User: Which surface does this 91-residue minibinder cover on its target, a TPR repeat protein from Moraxellaceae?

Target: MTFPNTSIIRKSTIFLAAAMLSFSAMAADFDQTQRLANQGDVDSQFNLGLMYSQGEGVRQDYSKARQWYEKAANQGSAEAQANLGYIYQYGEGVRQDYAKAREWYTKSANQGIAEAQFNLGVMYSQGEGVRQNRAIAKEWFGKACDNGDQGGCDNYRMLNQR

Starting binder: MKPRRYRLDVFFYDKDDREIAHYVLEDGKLTQVSQTAPISEWQMRRAIHRGLLFAELFAPEGEAETRDLPVFPARNGHVSRARAEFTPLDD

Folding the sequences together gives this model.
């Protein structure tokens, strides 16, 4: 099986940047979130990252999203750590860097985030930035499965049958 | 190996299990079939990527199959469930 790395997915999502263009409530929400994030509130730092990545209340900016996610992740936000893993795994607004992706995903996965556990499974099963290791991939997919990720369950079962 | 043909439907639902968006990926082309409530581009892209991983990595055989997809964080919270449906397109 050949999986297109990220090119089809990126091209497809660019066409679907739907015009959710409304200003006033989003602008006030953005201003409050930014004030709290600047004061060090970890949830607000994560939310500001989401706002920049989604273009909510502010022009979409993946580089600023990453910077705010880094602040939240350094304060232990497991969700921000998972999003940084994804950003580096697929080069979203940065040069792709599998080593950084694995570092951030590992922190997030150790906090029980099924998405991070699943994506570590993918990285080890595909040899992304690590030597391919199906046993390690199976362990991570199993953890993701235990935490409710159906893709983790599918891939765990597939690796058992091989 | 030559990639097989398939249709991937991705559905999004709100907390009352109402379908609020539907996307189709077929032959490399992504088409929005419907959307009745806001969905962030990030949420949609992440869910479609997980559907693609299901289709390409797991490689379902022979029959239409469905899977729950993770719901990725968004500020508005309209989406409470996502689902992919894989349909093989045989010769």

Expert: It covers a largely helical face. The binder's first helix lies along target Tyr86, Tyr90, Phe118 and Val122, with the acidic Glu92, Glu115 and Asp149 nearby, while a binder loop reaches target Leu50 and Met51. All structures and outcomes here are model predictions, so experiments might show something different. Each design is compared with the reference, the best one so far.

User: What does L53N/L69I do? Leu53, in the helix, packs on target Phe118, and loop residue Leu69 has no lasting contact.

Expert: This design ranks worse. Asn53 hydrogen-bonds to target Tyr90 and touches Val122, while Ile69 makes no steady contact. The binder shifts, gaining some packing but losing contacts with target Gln150 and Asp154. A polar amide may be a poor substitute for leucine against an aromatic ring.

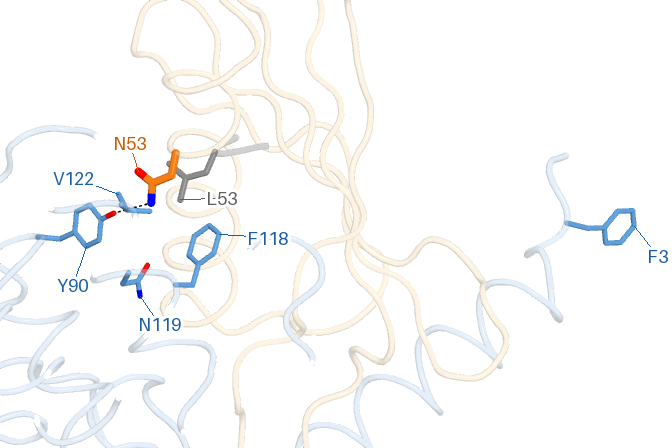
L53N near target Tyr90, Phe118 and Val122, with the old side chain gray, the new one orange and target residues blue. In every panel, a dashed line is a polar contact in that particular model; the text follows the consensus of the predictions, so the two can differ.

User: And G28T/W42L/R50F/A55Y? In the helix, Trp42 rests on target Ser53, Asn83 and Glu92, and Arg50 lies on Phe118 while pairing with Asp149. The other two have no steady contacts.

Expert: It underperforms badly in silico, and no reliable binding mode emerges. Losing both a broad ring and a salt bridge is a plausible cause, but the four replacements cannot be separated.

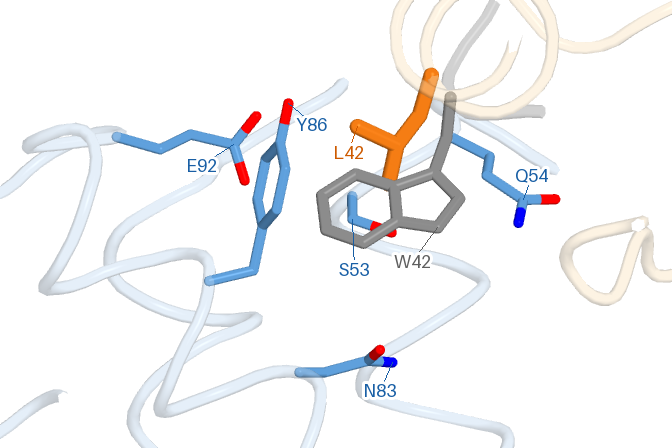
W42L overlaid on the reference pose, near target Ser53, Asn83 and Glu92.

User: How about L57N/A74I? Helix residue Leu57 contacts target Val122 and Gln126, and loop residue Ala74 grazes Gln54.

Expert: The pair is expected to reduce affinity sharply. Asn57 finds no steady partner. Ile74 packs against target Gln54, but the binder moves and its Pro73 loses hold of target Leu50 and Gln54. Lost hydrophobic packing at 57 or a disturbed loop could be responsible.

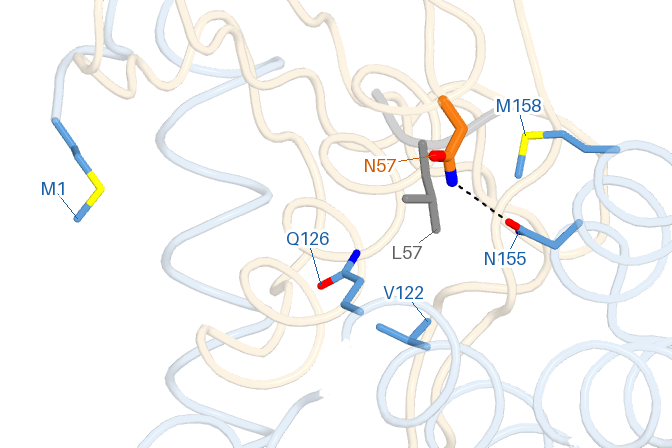
L57N with target Val122, Gln126 and Met158.

User: What about R45K/E56M, both in the helix? Arg45 forms a salt bridge with target Glu92, and Glu56 has no regular partner.

Expert: The design ranks far worse. Lys45 keeps the bridge and adds a hydrogen bond to target Tyr62, while Met56 stays unengaged. Binder Leu53 comes off target Phe118, which may matter, though the local contacts don't explain so large a drop.

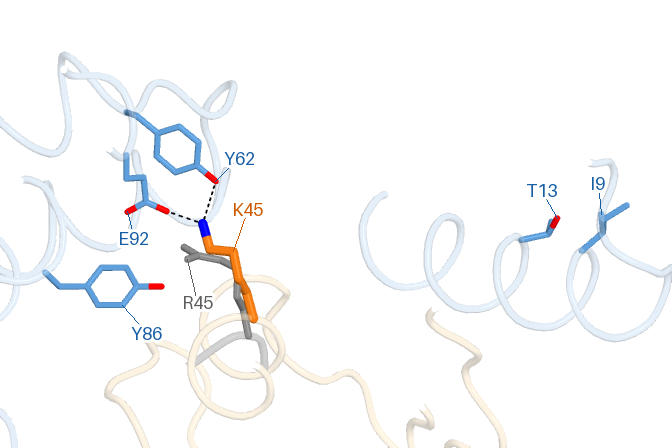
R45K beside target Tyr62, Tyr86 and Glu92.

User: And K29E/E41D/Q43D/R45K? Besides Arg45's bridge, Glu41 at the helix start hydrogen-bonds to target Gln60. Neither Gln43 in the helix nor Lys29 in a strand has a steady contact.

Expert: This one outperforms the reference in silico and takes its place. Asp43 hydrogen-bonds to target Gln54, Lys45 still pairs with Glu92, Asp41 only brushes Gln60 and Tyr62, and Glu29 stays free. The binder shifts, bringing Trp42 onto target Tyr86 and Ile87, and Leu57 onto Asp154, while giving up contacts with Gln150. The new bond and fuller tryptophan packing may explain the gain, though no single replacement can be credited. Since R45K appears here too, it probably does not account for the previous drop alone.

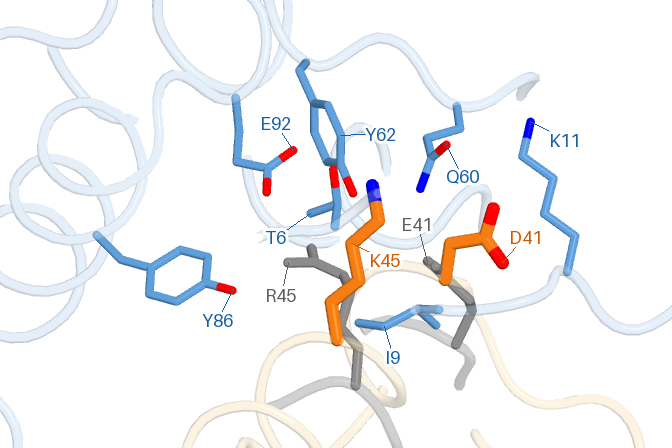
R45K and E41D near target Gln60, Tyr62 and Glu92.

User: From that reference, what does L30F/L57H do? Leu57 now sits against target Asp154, Asn155 and Met158, and strand residue Leu30 skims Ile9.

Expert: The result is expected to be a much weaker binder. His57 hardly reaches target Asn155 and Met158, and Phe30 only skims Ile8. As with asparagine, a more polar residue at 57 seems unable to reproduce leucine's packing, although Phe30 might also disturb the binder's fold.

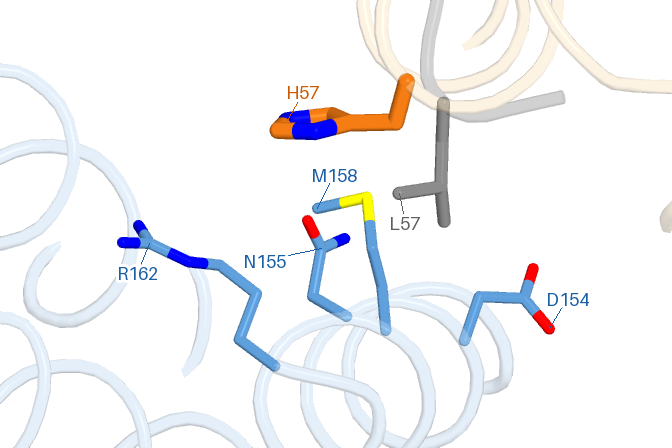
L57H with target Asp154, Asn155 and Met158.

User: What of H49M/R67Y? Helix residue His49 packs on target Phe3, Tyr86 and Tyr90 and hydrogen-bonds to Tyr86. Strand residue Arg67 pairs with target Asp154, close to the like-charged Arg157.

Expert: These replacements are predicted to be strongly deleterious, leaving no dependable pose. Methionine lacks histidine's ring and polar nitrogens, and tyrosine cannot form a salt bridge, so either loss could contribute.

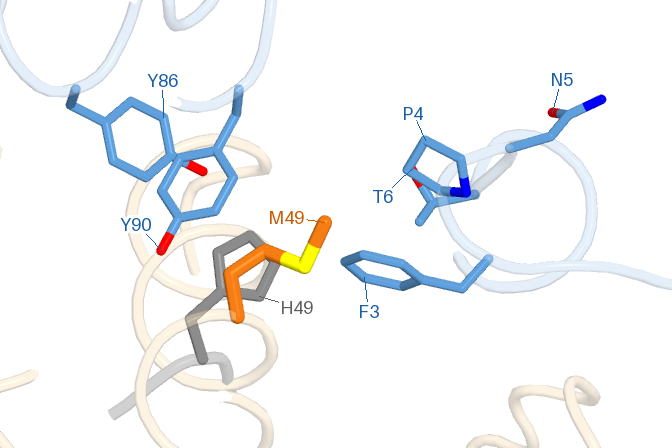
H49M among target Phe3, Tyr86 and Tyr90.

User: And P60D/A82I? Neither Pro60, in a loop, nor Ala82, in a strand, has a steady target contact.

Expert: The design ranks better and becomes the reference. Neither new residue engages the target, but binder Pro73 now packs on target Phe46, and binder Arg75 hydrogen-bonds to target Thr33. The effect may be indirect, perhaps through the binder's own packing, since isoleucine suits a strand.

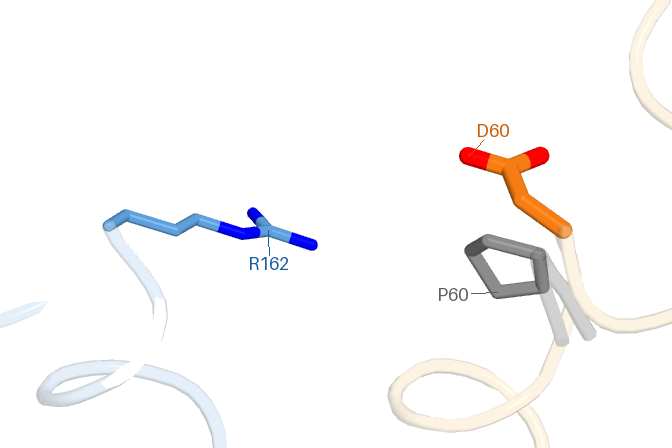
P60D with target Arg162.

User: How does R46E/F72M/R75Y/N76S fare? Helix residue Arg46 hydrogen-bonds to target Asn83, lies on Tyr86 and pairs with Glu115. In the loop, Phe72 touches target Glu115, and Asn76 brushes Asp29 and Glu56. Arg75 pairs with target Asp29, bonds to Thr33, packs on Asn47 and Met51, and has a backbone hydrogen bond with Gln54.

Expert: It ranks far worse, and its placement is uncertain. Charge reversal at 46 is one suspect, because glutamate would face target Glu115, but three loop replacements accompany it.

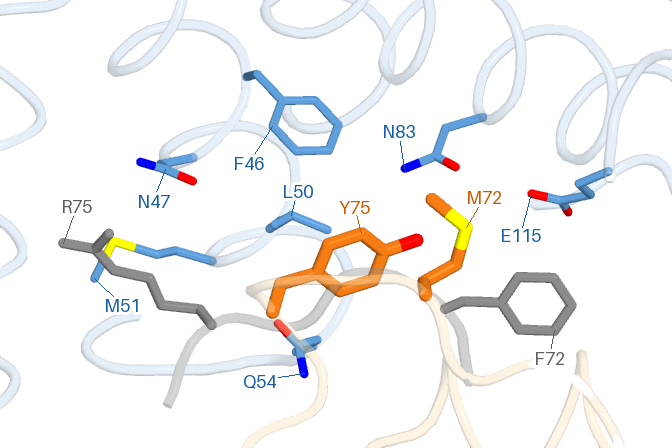
R75Y and F72M overlaid on the reference pose, near target Leu50, Met51 and Glu115.

User: What about F72L/R75Y, which replaces the ring on target Glu115 and the arginine paired with Asp29?

Expert: This is predicted to be about neutral, so the reference stays. Leu72 still packs on target Glu115. Tyr75 hydrogen-bonds to target Asp29, covers Asn47, Leu50 and Met51, and keeps the backbone bond to Gln54. That coverage may offset the lost charge, even as the Asp43 hydrogen bond and Arg46 salt bridge disappear from the binder's helix. R75Y alone is therefore unlikely to explain the preceding result.

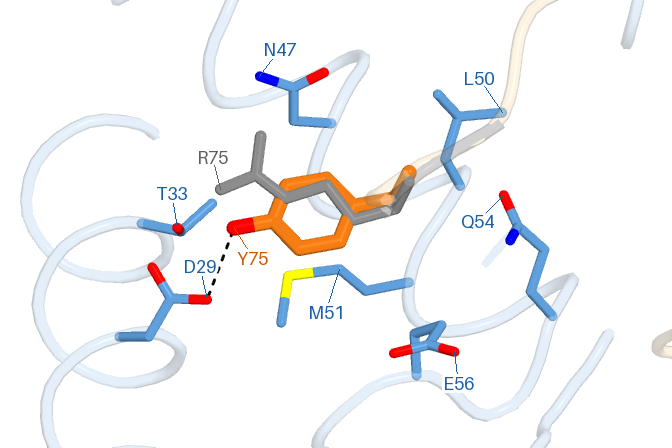
R75Y against target Asp29, Asn47, Leu50 and Met51.

User: And D41P/L57F/F72K/R75K? Asp41 grazes target Gln60 and Tyr62, Leu57 contacts the Met158 patch, Phe72 touches Glu115, and Arg75 reaches Asp29 and Thr33.

Expert: A large loss of affinity is expected, with no trustworthy pose. Phenylalanine may be too bulky at 57, and lysine at 75 lacks the flat surface that arginine and tyrosine share. The other two replacements could also contribute.

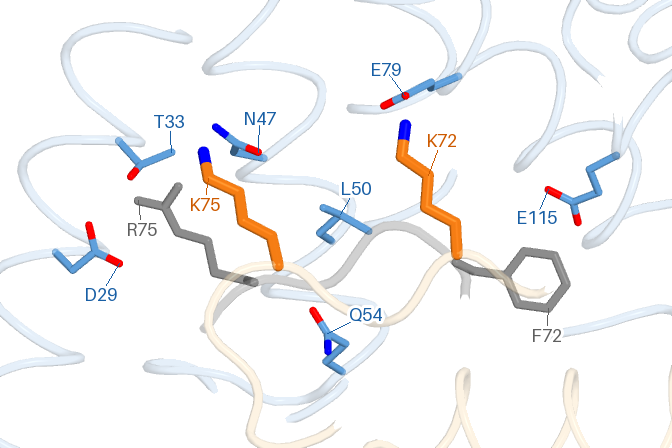
R75K and F72K overlaid on the reference pose, near target Asp29, Thr33 and Glu115.

User: What does R67M/F72A/R75K/N76D do? Arg67 and Arg75 pair with target Asp154 and Asp29, Phe72 lies on Glu115, and Asn76 brushes Asp29 and Glu56.

Expert: It underperforms by a wide margin in silico, and the model cannot place it confidently. Met67 has no charge, Ala72 offers little packing, and Asp76 would put an acid near two target acids. Any of these, or Lys75, might be responsible.

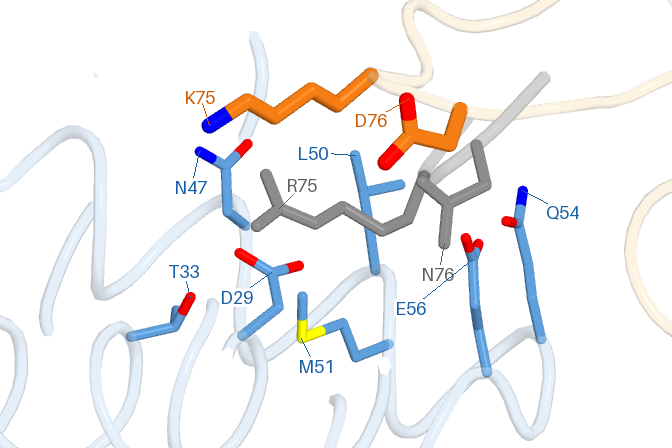
R75K and N76D near target Asp29, Thr33 and Glu56.

User: And R46E/R67V, at the arginines paired with target Glu115 and Asp154?

Expert: This is expected to be a far weaker binder, again without a settled pose. The neutral design also lacks the Arg46 bridge, so repulsion from Glu46, its lost packing or the change at 67 seems a likelier cause than that missing bridge alone.

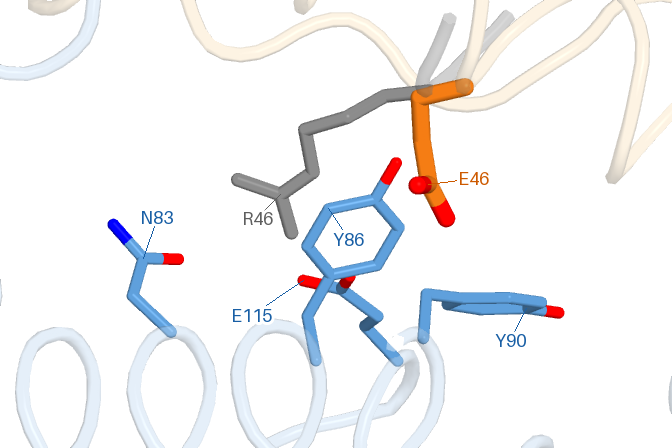
R46E overlaid on the reference pose, beside target Asn83, Tyr86 and Glu115.

User: How about K45R/F54K/E61D/R75N? Lys45 pairs with target Glu92 and Arg75 with Asp29. Helix residue Phe54 has no steady contact, and loop residue Glu61 grazes target Met158.

Expert: The set is predicted to be highly deleterious, and no clear arrangement emerges. Arg45 already pairs with target Glu92 in the starting design, making it a less likely cause. Asn75 may be too short for arginine's contacts, and Lys54 could disrupt the binder's own packing.

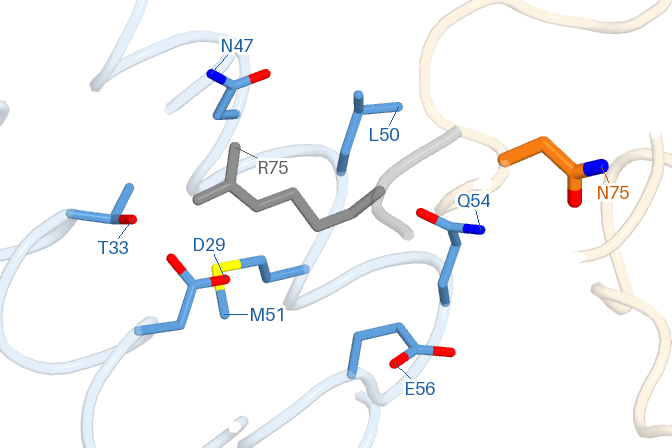
R75N overlaid on the reference pose, near target Asp29, Asn47 and Met51.

User: And R50Y/L53K/L57R/P73A? Arg50 contacts target Phe118 and Asp149, Leu53 covers Phe118 and Val122, Leu57 meets the Met158 patch, and Pro73 rests on Phe46.

Expert: It ranks much worse, with no credible pose. The likely trouble is that two nonpolar contacts become charged while a salt bridge goes and the loop loses its rigid proline.

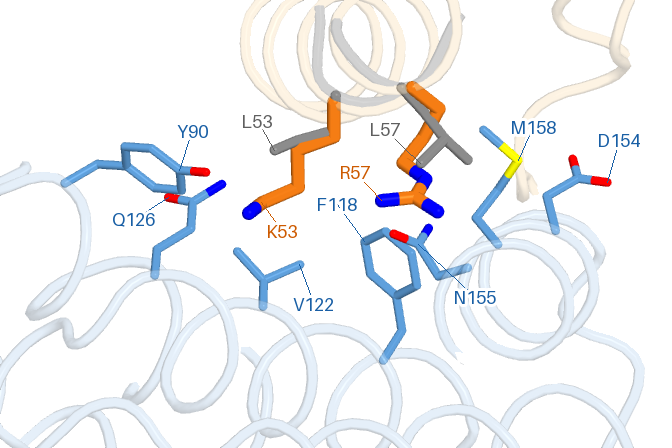
L57R and L53K overlaid on the reference pose, near target Phe118, Val122 and Met158.

User: Which design is best overall, and what does this target want?

Expert: The best carries K29E/E41D/Q43D/R45K/P60D/A82I. It ranks far better than the start, and its interface is predicted with confidence.

Final binder: MKPRRYRLDVFFYDKDDREIAHYVLEDGELTQVSQTAPISDWDMKRAIHRGLLFAELFADEGEAETRDLPVFPARNGHVSRIRAEFTPLDD

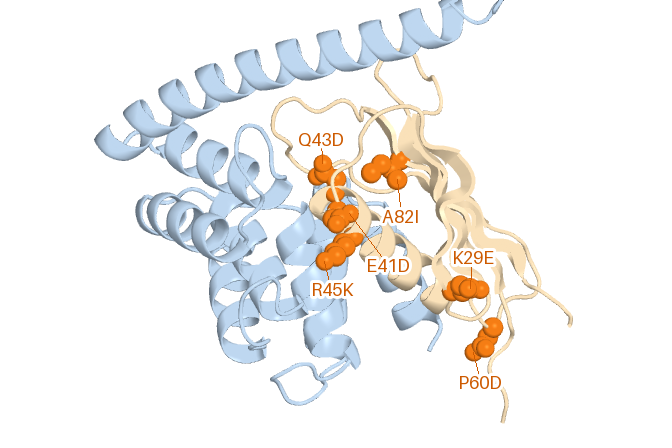
The whole final complex, with the target pale blue, the binder pale orange and side chains that differ from the start as orange spheres.

The predictions favor a helix with Trp42 spread over target Tyr86 and Ile87, His49 against Tyr86 and Tyr90, Leu53 on Phe118 and Val122, and Leu57 by Met158. Binder Asp43 adds a hydrogen bond to target Gln54. Positive side chains at binder 45, 46, 50 and 67 meet target Glu92, Glu115, Asp149 and Asp154, respectively. In the binder's loop, Pro73 covers target Phe46, position 72 accepts phenylalanine or leucine, and 75 suits a large, flat-ended residue, arginine or tyrosine.

Because every design changes several residues, the cautions are inferences. The predictions argue against polar residues at binder 53 and 57, an acid at 46, an uncharged residue at 67, and lysine or asparagine at 75.